# Nanobody replacements against a DUF5703 family protein

The surface covered by this nanobody combined a helix, nearby strands and adjoining loops of a DUF5703 family protein from Propionibacteriaceae. The target sequence may represent one domain of that protein.

Target sequence: MSGAEFEVGQINLPRWVTNKQVQRVLTDQAEHGGWELMRLRQYRDGSRQAWLRRKIIKVRPTLYA

Starting nanobody: DVQLVESGGGLVQPGGSLRLSCAASGFTVSTAIMGWFRQAPGKEREFIGAIEPGDDRAFYAVSVKGRFTISRDNSKNTLYLQMNSLRPEDTAVYYCAAVVIDLGSARAEEYWGQGTLVTVSS

Here is the predicted structure of the unmutated complex.
């Protein structure tokens, strides 16, 4: 049973950027921000879209008047 | 305030060598996707090669493979292009480029320097 909630992001990348370069940046960013690659699509013109996710860290809300 | 500033261009004879530098500010070169491009007069901008974030591996366009080497010096936040066995067809304005991924906004930002001219002529 999965109860985890995720924030999803989408970025566009120029065609000169390789899948390997994207994976390296995301690995480094996971160390600093918790993002991981969900999906990478490559289009016919060589451009790419990356879908990323990051686990939502819930902080107990402080009640304000 | 990301900035890329290329330098090291000049006049060189065929068969000669030249090293270009790209000084970066506003981001860390080791964590960005970085590469080199060139534009010869009357032609479109051509991809030369790129370096892997996080290590020293690079890949190159067929036209320069075996002659050009991309490296970086993280202590100086600088990307280099070592050009050997230069030919007249390497004459171009050379540009440094970076893609900086901002996951907070889910955007990739593309940055370019102003270029440095390399002329290969006898």
């Amino acid at each position: 049973m999965s109860g985890a909630e995720f924030e999803v992001g989408q970025i566009n990348l120029p065609r000169w950027v390789t899948n390997k370069q994207v994976q390296r940046v995301l690995t480094d960013q996971a160390e600093h921000g918790g993002w991981e690659l969900m999906r990478l699509r490559q289009y016919r013109d060589g451009s790419r879209q990356a879908w990323l996710r990051r686990k939502i860290i819930k902080v107990r809300p402080t009640l304000y008047a | 305030d990301v900035q890329l500033v290329e330098s090291g261009g000049g006049l060189v004879q065929p068969g000669g060598s030249l090293r270009l530098s790209c000084a970066a500010s506003g981001f860390t070169v080791s964590t960005a996707i970085m590469g080199w491009f060139r534009q010869a007069p009357g032609k479109e901008r051509e991809f030369i090669g790129a370096i892997e974030p996080g290590d020293d591996r690079a890949f190159y366009a067929v036209s320069v493979k075996g002659r050009f080497t991309i490296s970086r010096d993280n202590s100086k936040n600088t990307l280099y292009l070592q050009m050997n066995s230069l030919r007249p067809e390497d004459t171009a304005v050379y540009y440094c480029a970076a893609v900086v991924i901002d996951l907070g906004s889910a955007r990739a930002e593309e940055y370019w320097g102003q270029g440095t001219l390399v002329t290969v002529s006898s």

All structures and outcomes here were computed, not measured. Residues are numbered sequentially along each chain, without an antibody numbering scheme. Each mutant was compared with the parent sequence, meaning the best design up to that point. The first parent was the starting nanobody, which could not be placed reliably on the target.

## Glu52Asp and Ser105Arg

Glu52Asp in CDR2 and Ser105Arg in CDR3 together left computed binding about the same. One shortened an acidic side chain, and the other added a long, positively charged one. Neither parent nor mutant had a dependable binding geometry, so there were no contacts to interpret, and the parent sequence stayed.

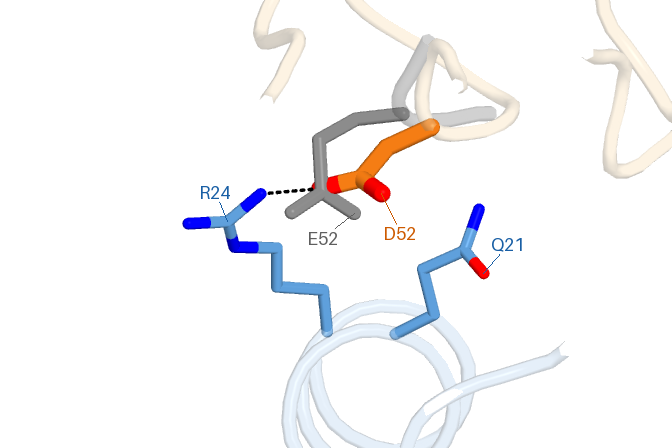
Glu52Asp near target Gln21 and Arg24, with the old binder laid onto the new pose, the old side chain gray, the new one orange and target residues blue. These views use one predicted model apiece and draw its polar contacts as dashes; the text follows the consensus of the predictions, so the two can differ.

## Ile101Tyr and Gly104Ser

The CDR3 replacements Ile101Tyr and Gly104Ser were predicted to strengthen binding greatly. The nanobody now took a defined position, with Tyr101 lying against Val25 of the target helix and hydrogen bonding to target Asp28. The backbone of Ser104 formed a hydrogen bond to target Arg54, on a strand.

Tyrosine offers both a ring for a hydrophobic neighbor and a hydroxyl for an acidic one, while replacing glycine may have steadied the loop. This mutant could not separate the two effects. Both replacements were carried forward.

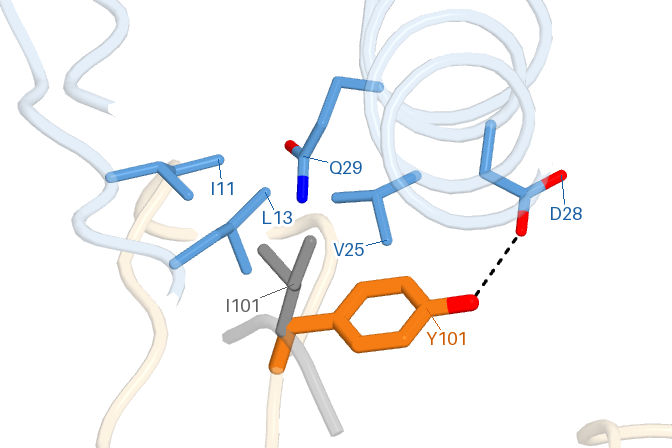
Ile101Tyr with target Ile11, Leu13, Val25, Asp28 and Gln29.

## Ile51Arg and Val99Ala

With Ile51Arg in CDR2 and Val99Ala in CDR3, computed binding went down sharply. In the parent, Ile51 only grazed target Gln21, whereas Val99 rested against Pro14 and Trp16 in a target loop. The mutant had no reliable placement. Alanine may have left a gap beside those rings, or arginine may have disturbed the nanobody at a position that usually faces inward. Neither was kept.

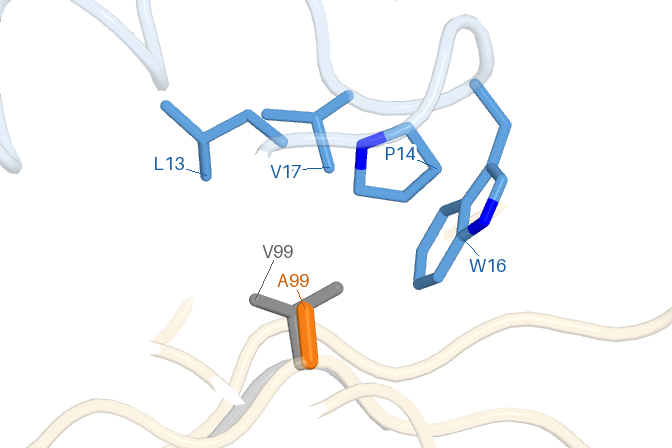
Val99Ala with target Leu13, Pro14, Trp16 and Val17.

## Ala108Val

Ala108Val in CDR3 was predicted to impair binding. Alanine had lightly brushed the target strand from Gln10 to Leu13, and valine made firmer contact with Ile11 there. However, binder Ala106 lost its backbone hydrogen bond with target Gln10 and its contact with target Leu52, and binder Phe59 left target Gln21. In this parent, the extra bulk seemed to shift the loop at a net cost, and alanine stayed.

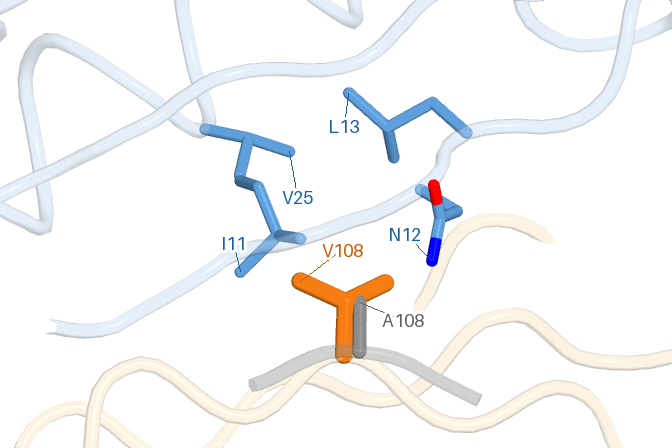
Ala108Val with target Ile11, Asn12, Leu13 and Val25.

## Met34Ile and Ala108Val

When Met34Ile in CDR1 accompanied Ala108Val, the predicted effect was negative. Binder position 34 had only marginal contact with target Trp16 before and after, while Val108 now pressed against target Ile11 and Leu13. Elsewhere, binder Pro53 gained contact with target Gln21 as binder Glu52 and Phe59 lost their packing there, and binder Ala97 came away from Trp16. Closer local packing again appeared to unsettle the wider interface, and the pair was dropped.

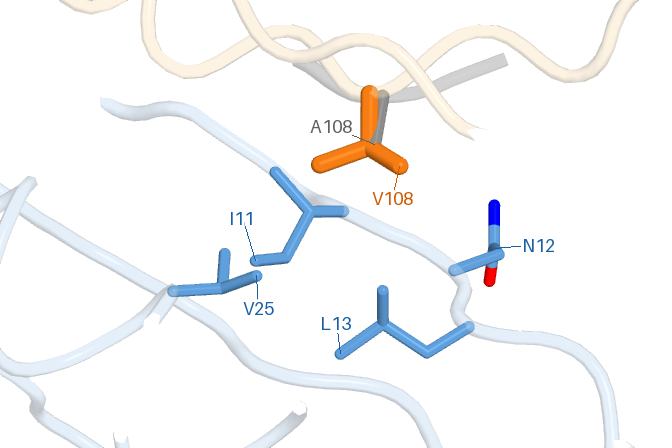
Ala108Val in the double mutant, beside target Ile11, Asn12, Leu13 and Val25.

## Leu103Phe

Leu103Phe in CDR3 was predicted to weaken binding. Leucine had lain against Asp28 and Gln29 of the target helix, with its backbone hydrogen bonded to target Trp35. Phenylalanine preserved all of this and also reached target His32, so the contacts did not explain the loss. A rigid, nonpolar ring may have been a poor match for this polar patch. The parent sequence was unchanged.

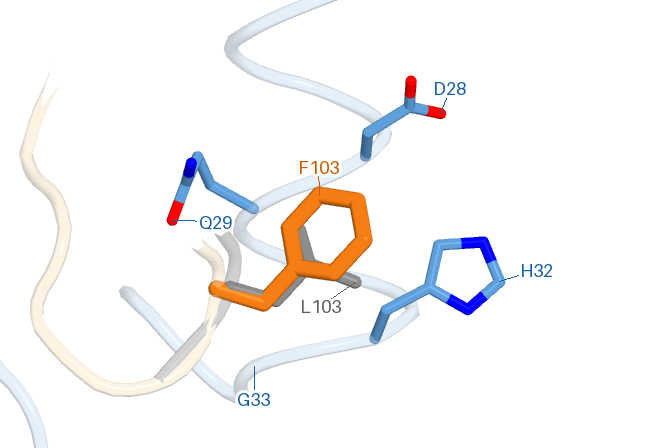
Leu103Phe with target Asp28, Gln29, His32 and Gly33.

## Ile33Tyr and Val99Met

Combining Ile33Tyr in CDR1 with Val99Met in CDR3 was predicted to be harmful. Tyr33 kept isoleucine's contacts with target Trp16, Val17 and Gln21 and added a hydrogen bond to the Trp16 backbone. Met99, like valine, met target Pro14 and Trp16. Yet binder Glu52 and Phe59 both lost their packing against Gln21, suggesting that one or both larger side chains held CDR2 away from the helix. Both were discarded.

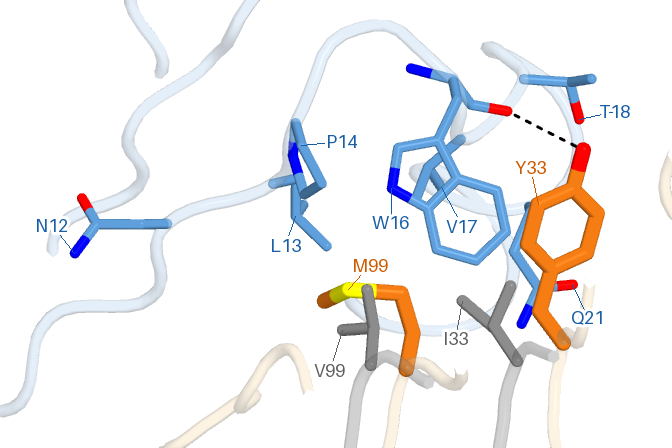
Ile33Tyr and Val99Met with target residues including Pro14, Trp16, Val17 and Gln21.

## Arg107Gly

Computed binding went down steeply with Arg107Gly in CDR3. Arginine had only skimmed target Gln10 and Ile11, yet without it the nanobody could no longer be placed with confidence. Such light contacts did not account for the result. Glycine allows much more backbone freedom and may have loosened the loop. Arg107 was retained.

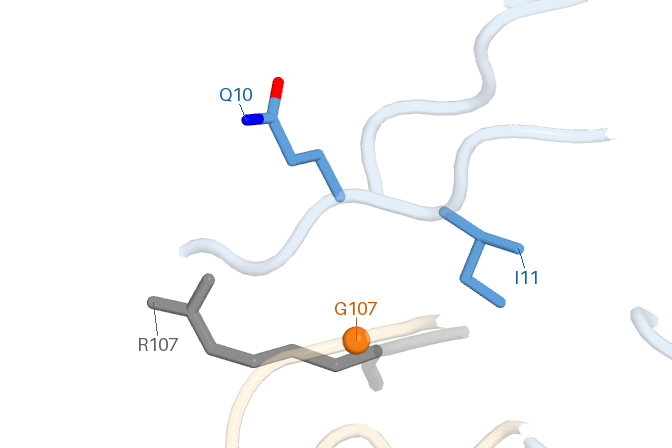
Arg107Gly with target Gln10 and Ile11.

## Phe59Ser and Tyr101Asn

Phe59Ser in CDR2 and Tyr101Asn in CDR3 were predicted to be harmless together, though they brought no gain. Serine gave up the phenyl ring's contacts with target Thr18 and Gln21. Asn101 lost tyrosine's hydrogen bond to target Asp28, but it sat against target Val25 and Gln29 and hydrogen bonded to Gln29 and the Val25 backbone.

A smaller polar residue could apparently engage the helix in another way, although a gain at one position might have hidden a loss at the other. The parent sequence stood.

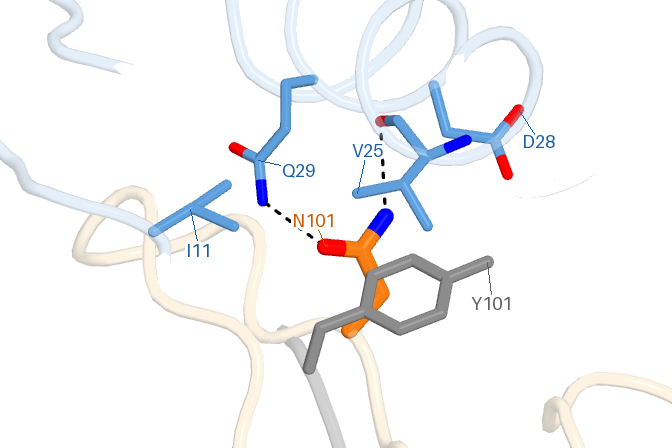
Tyr101Asn with target Ile11, Val25, Asp28 and Gln29.

## Glu52Asp and Tyr101Ile

The predicted effect of Glu52Asp with Tyr101Ile was strongly negative. The parent had held the target helix through hydrogen bonds from Glu52 to target Gln21 and from Tyr101 to target Asp28, while the mutant had no trustworthy pose. Isoleucine cannot make a side-chain hydrogen bond and aspartate has less reach than glutamate, so either could have contributed. Ser104 was still present but was not enough to hold the pose. Neither replacement was adopted.

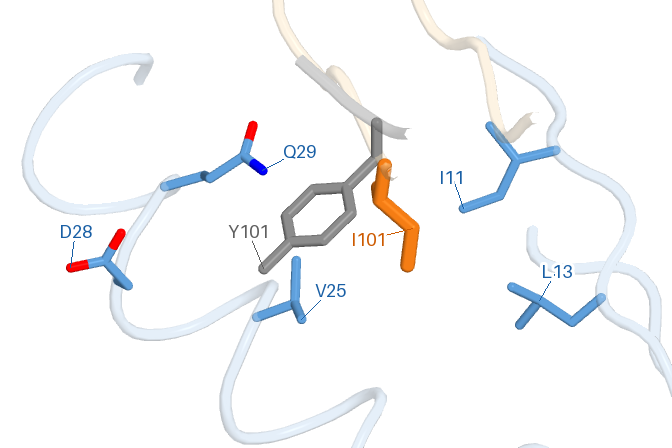
Tyr101Ile with target Ile11, Leu13, Val25, Asp28 and Gln29.

## Leu103Arg

Leu103Arg was predicted to improve binding. Where leucine had touched target Asp28 and Gln29, arginine lay along Asp28 and His32, hydrogen bonded to His32 and made a backbone-to-backbone hydrogen bond with Gln29.

The neighboring contacts changed too. The backbone bond to target Trp35 passed from binder position 103 to Ser104. The backbones of binder Ser105 and Ala106 bonded to Gln29, and Ala106 released target Gln10. A flexible, positive side chain plausibly suited this polar, partly acidic end of the helix better than leucine or phenylalanine. Arg103 joined the parent sequence.

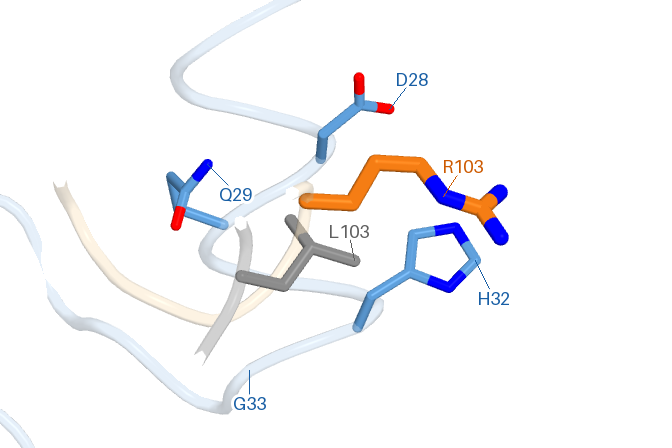
Leu103Arg with target Asp28, Gln29, His32 and Gly33.

## Glu52Asp and Ser105Asn

Computed binding went up with Glu52Asp and Ser105Asn. In this parent Glu52 had simply rested against target Gln21, whereas the shorter aspartate hydrogen bonded to it. Asn105 kept serine's backbone bond to target Gln29, and binder Arg103 lost its hydrogen bond to target His32. The bond to Gln21 was a possible source of the gain, but neither replacement was tested alone. Both were carried forward.

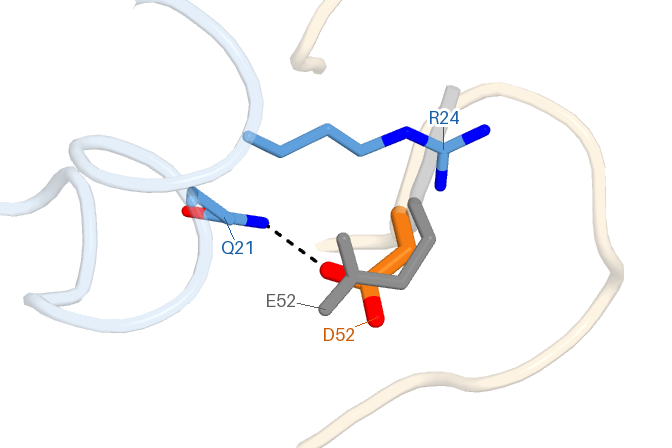
Glu52Asp with target Gln21 and Arg24.

## Tyr101Ile

On its own, Tyr101Ile was predicted to weaken binding severely. Isoleucine still touched target Val25 but lost both the packing and the hydrogen bond with target Asp28. Binder Asp102 and Arg103 lost backbone bonds to target Gln29, and Ser104 left target His32.

Some older contacts returned, from binder Arg103 to target Trp35 and from binder Ala106 to target Gln10 and Leu52, without making up the difference. Tyrosine seemed to help seat the whole loop along the helix, and it stayed.

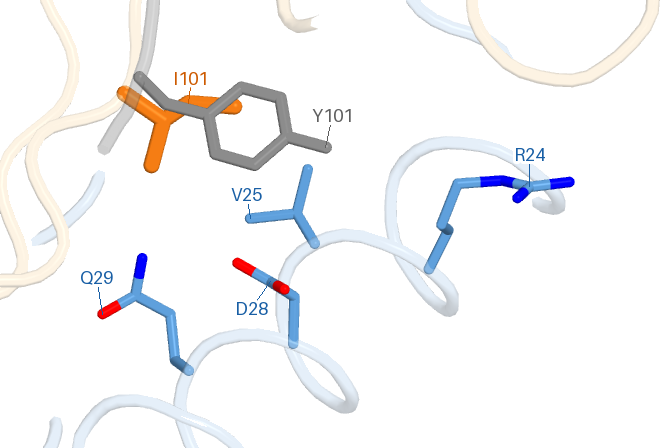
Tyr101Ile with target Arg24, Val25, Asp28 and Gln29.

## Tyr101Ile and Ala108Val

Pairing Tyr101Ile with Ala108Val left computed binding roughly unchanged. Ile101 again kept only target Val25, while Val108 settled against target Ile11. Binder Val99 gained contact with target Val17, Ser104 hydrogen bonded to the backbone of target His32 instead of packing against that residue, and Asn105 bonded to target Arg54. Backbone bonds from binder Arg103 and Asn105 to target Gln29 were lost.

Compared with Tyr101Ile alone, Val108 made up a large predicted loss, although it had been unfavorable in an earlier parent carrying Tyr101. Perhaps the loop could accommodate valine once position 101 was smaller. With no net gain, the parent sequence remained.

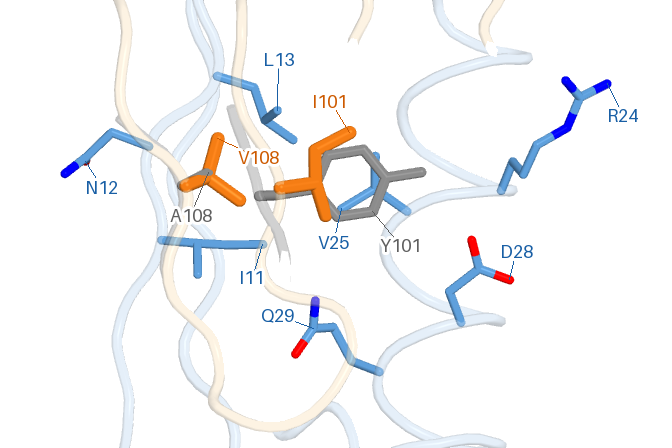
Tyr101Ile and Ala108Val with target residues including Ile11, Leu13, Val25 and Asp28.

## Asn105Ser and Arg107Ser

Asn105Ser and Arg107Ser, both in CDR3, were predicted to impair binding. Position 105 lost its backbone bond to target Gln29 and merely brushed target Trp35, while Ser107, like arginine, made only glancing contacts. Binder Arg103 lost its backbone bond with Gln29, and Ser104 left target His32.

A new salt bridge from binder Asp55 to target Arg24 and contact between binder Ala106 and target Leu52 did not compensate. Either replacement may have altered the loop's shape, and neither was kept.

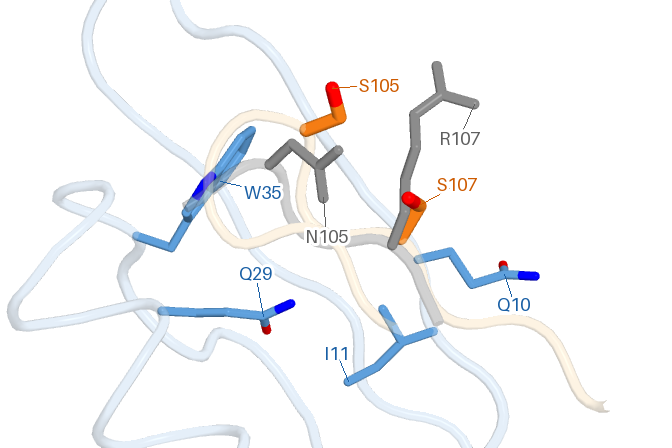
Asn105Ser and Arg107Ser with target Gln10, Ile11, Gln29 and Trp35.

## Val99Gly and Arg103Tyr

Val99Gly with Arg103Tyr was predicted to be very harmful. In the parent, Val99 had covered target Pro14 and Trp16, and Arg103 had engaged target Asp28, Gln29 and His32. No dependable arrangement emerged for the mutant. Trimming position 99 and putting a ring at 103 each echoed an earlier unfavorable mutant, but their shares could not be separated. Both were dropped.

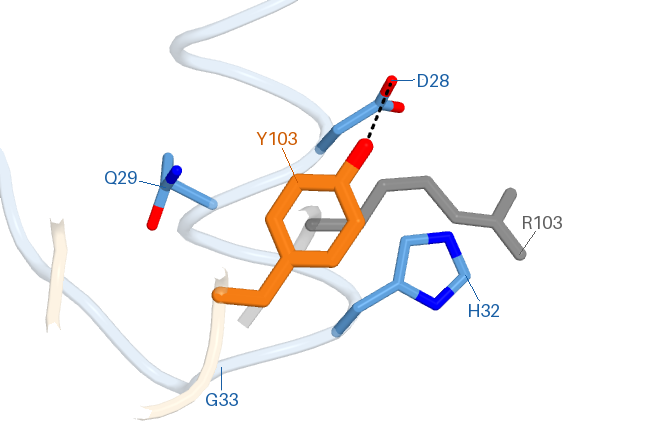
Arg103Tyr with target Asp28, Gln29, His32 and Gly33.

## The final design and what the target wanted

The best design carried Glu52Asp, Ile101Tyr, Leu103Arg, Gly104Ser and Ser105Asn. Its predicted binding was far better than that of the starting nanobody, and its interface was modelled with confidence.

Final nanobody: DVQLVESGGGLVQPGGSLRLSCAASGFTVSTAIMGWFRQAPGKEREFIGAIDPGDDRAFYAVSVKGRFTISRDNSKNTLYLQMNSLRPEDTAVYYCAAVVYDRSNARAEEYWGQGTLVTVSS

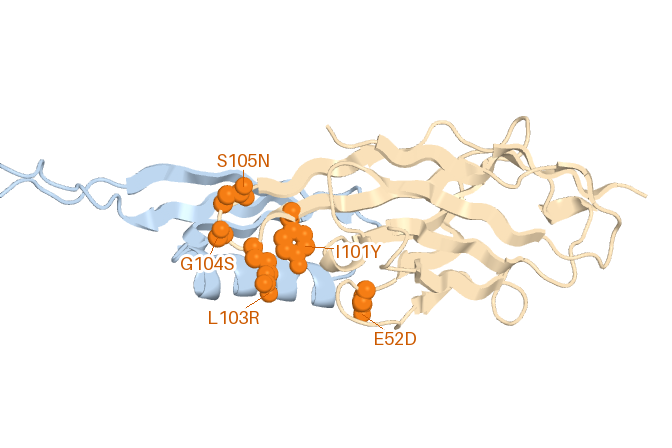
The whole final complex, with the target pale blue, the binder pale orange and side chains that differ from the start as orange spheres.

The predictions favored a hydrophobic cradle for target Trp16, formed by binder Ile33, Ala50, Ala97 and Val99 with framework Phe37 and Phe47, and edged by a hydrogen bond from binder Glu110. Valine looked the safest size at 99, since every mutant that shrank or lengthened it fared worse, though each carried a second replacement.

Along the target helix, the predictions favored polar side chains: Tyr101 against target Val25 and Asp28, and Arg103 beside target Asp28 and His32. Asp52, bonded to target Gln21, was favored together with Asn105. The binder backbone from 102 to 106 supplied hydrogen bonds to target Gln29, Trp35 and Arg54, so loop shape appeared to matter alongside side-chain chemistry.

The predictions argued against aromatic rings at binder position 103, glycine at 107, and either Ile101 or Val108 without the other. Added bulk that won a local contact often cost others, so the favored side chains were those that let the nanobody engage the target's Trp16 loop and helix together.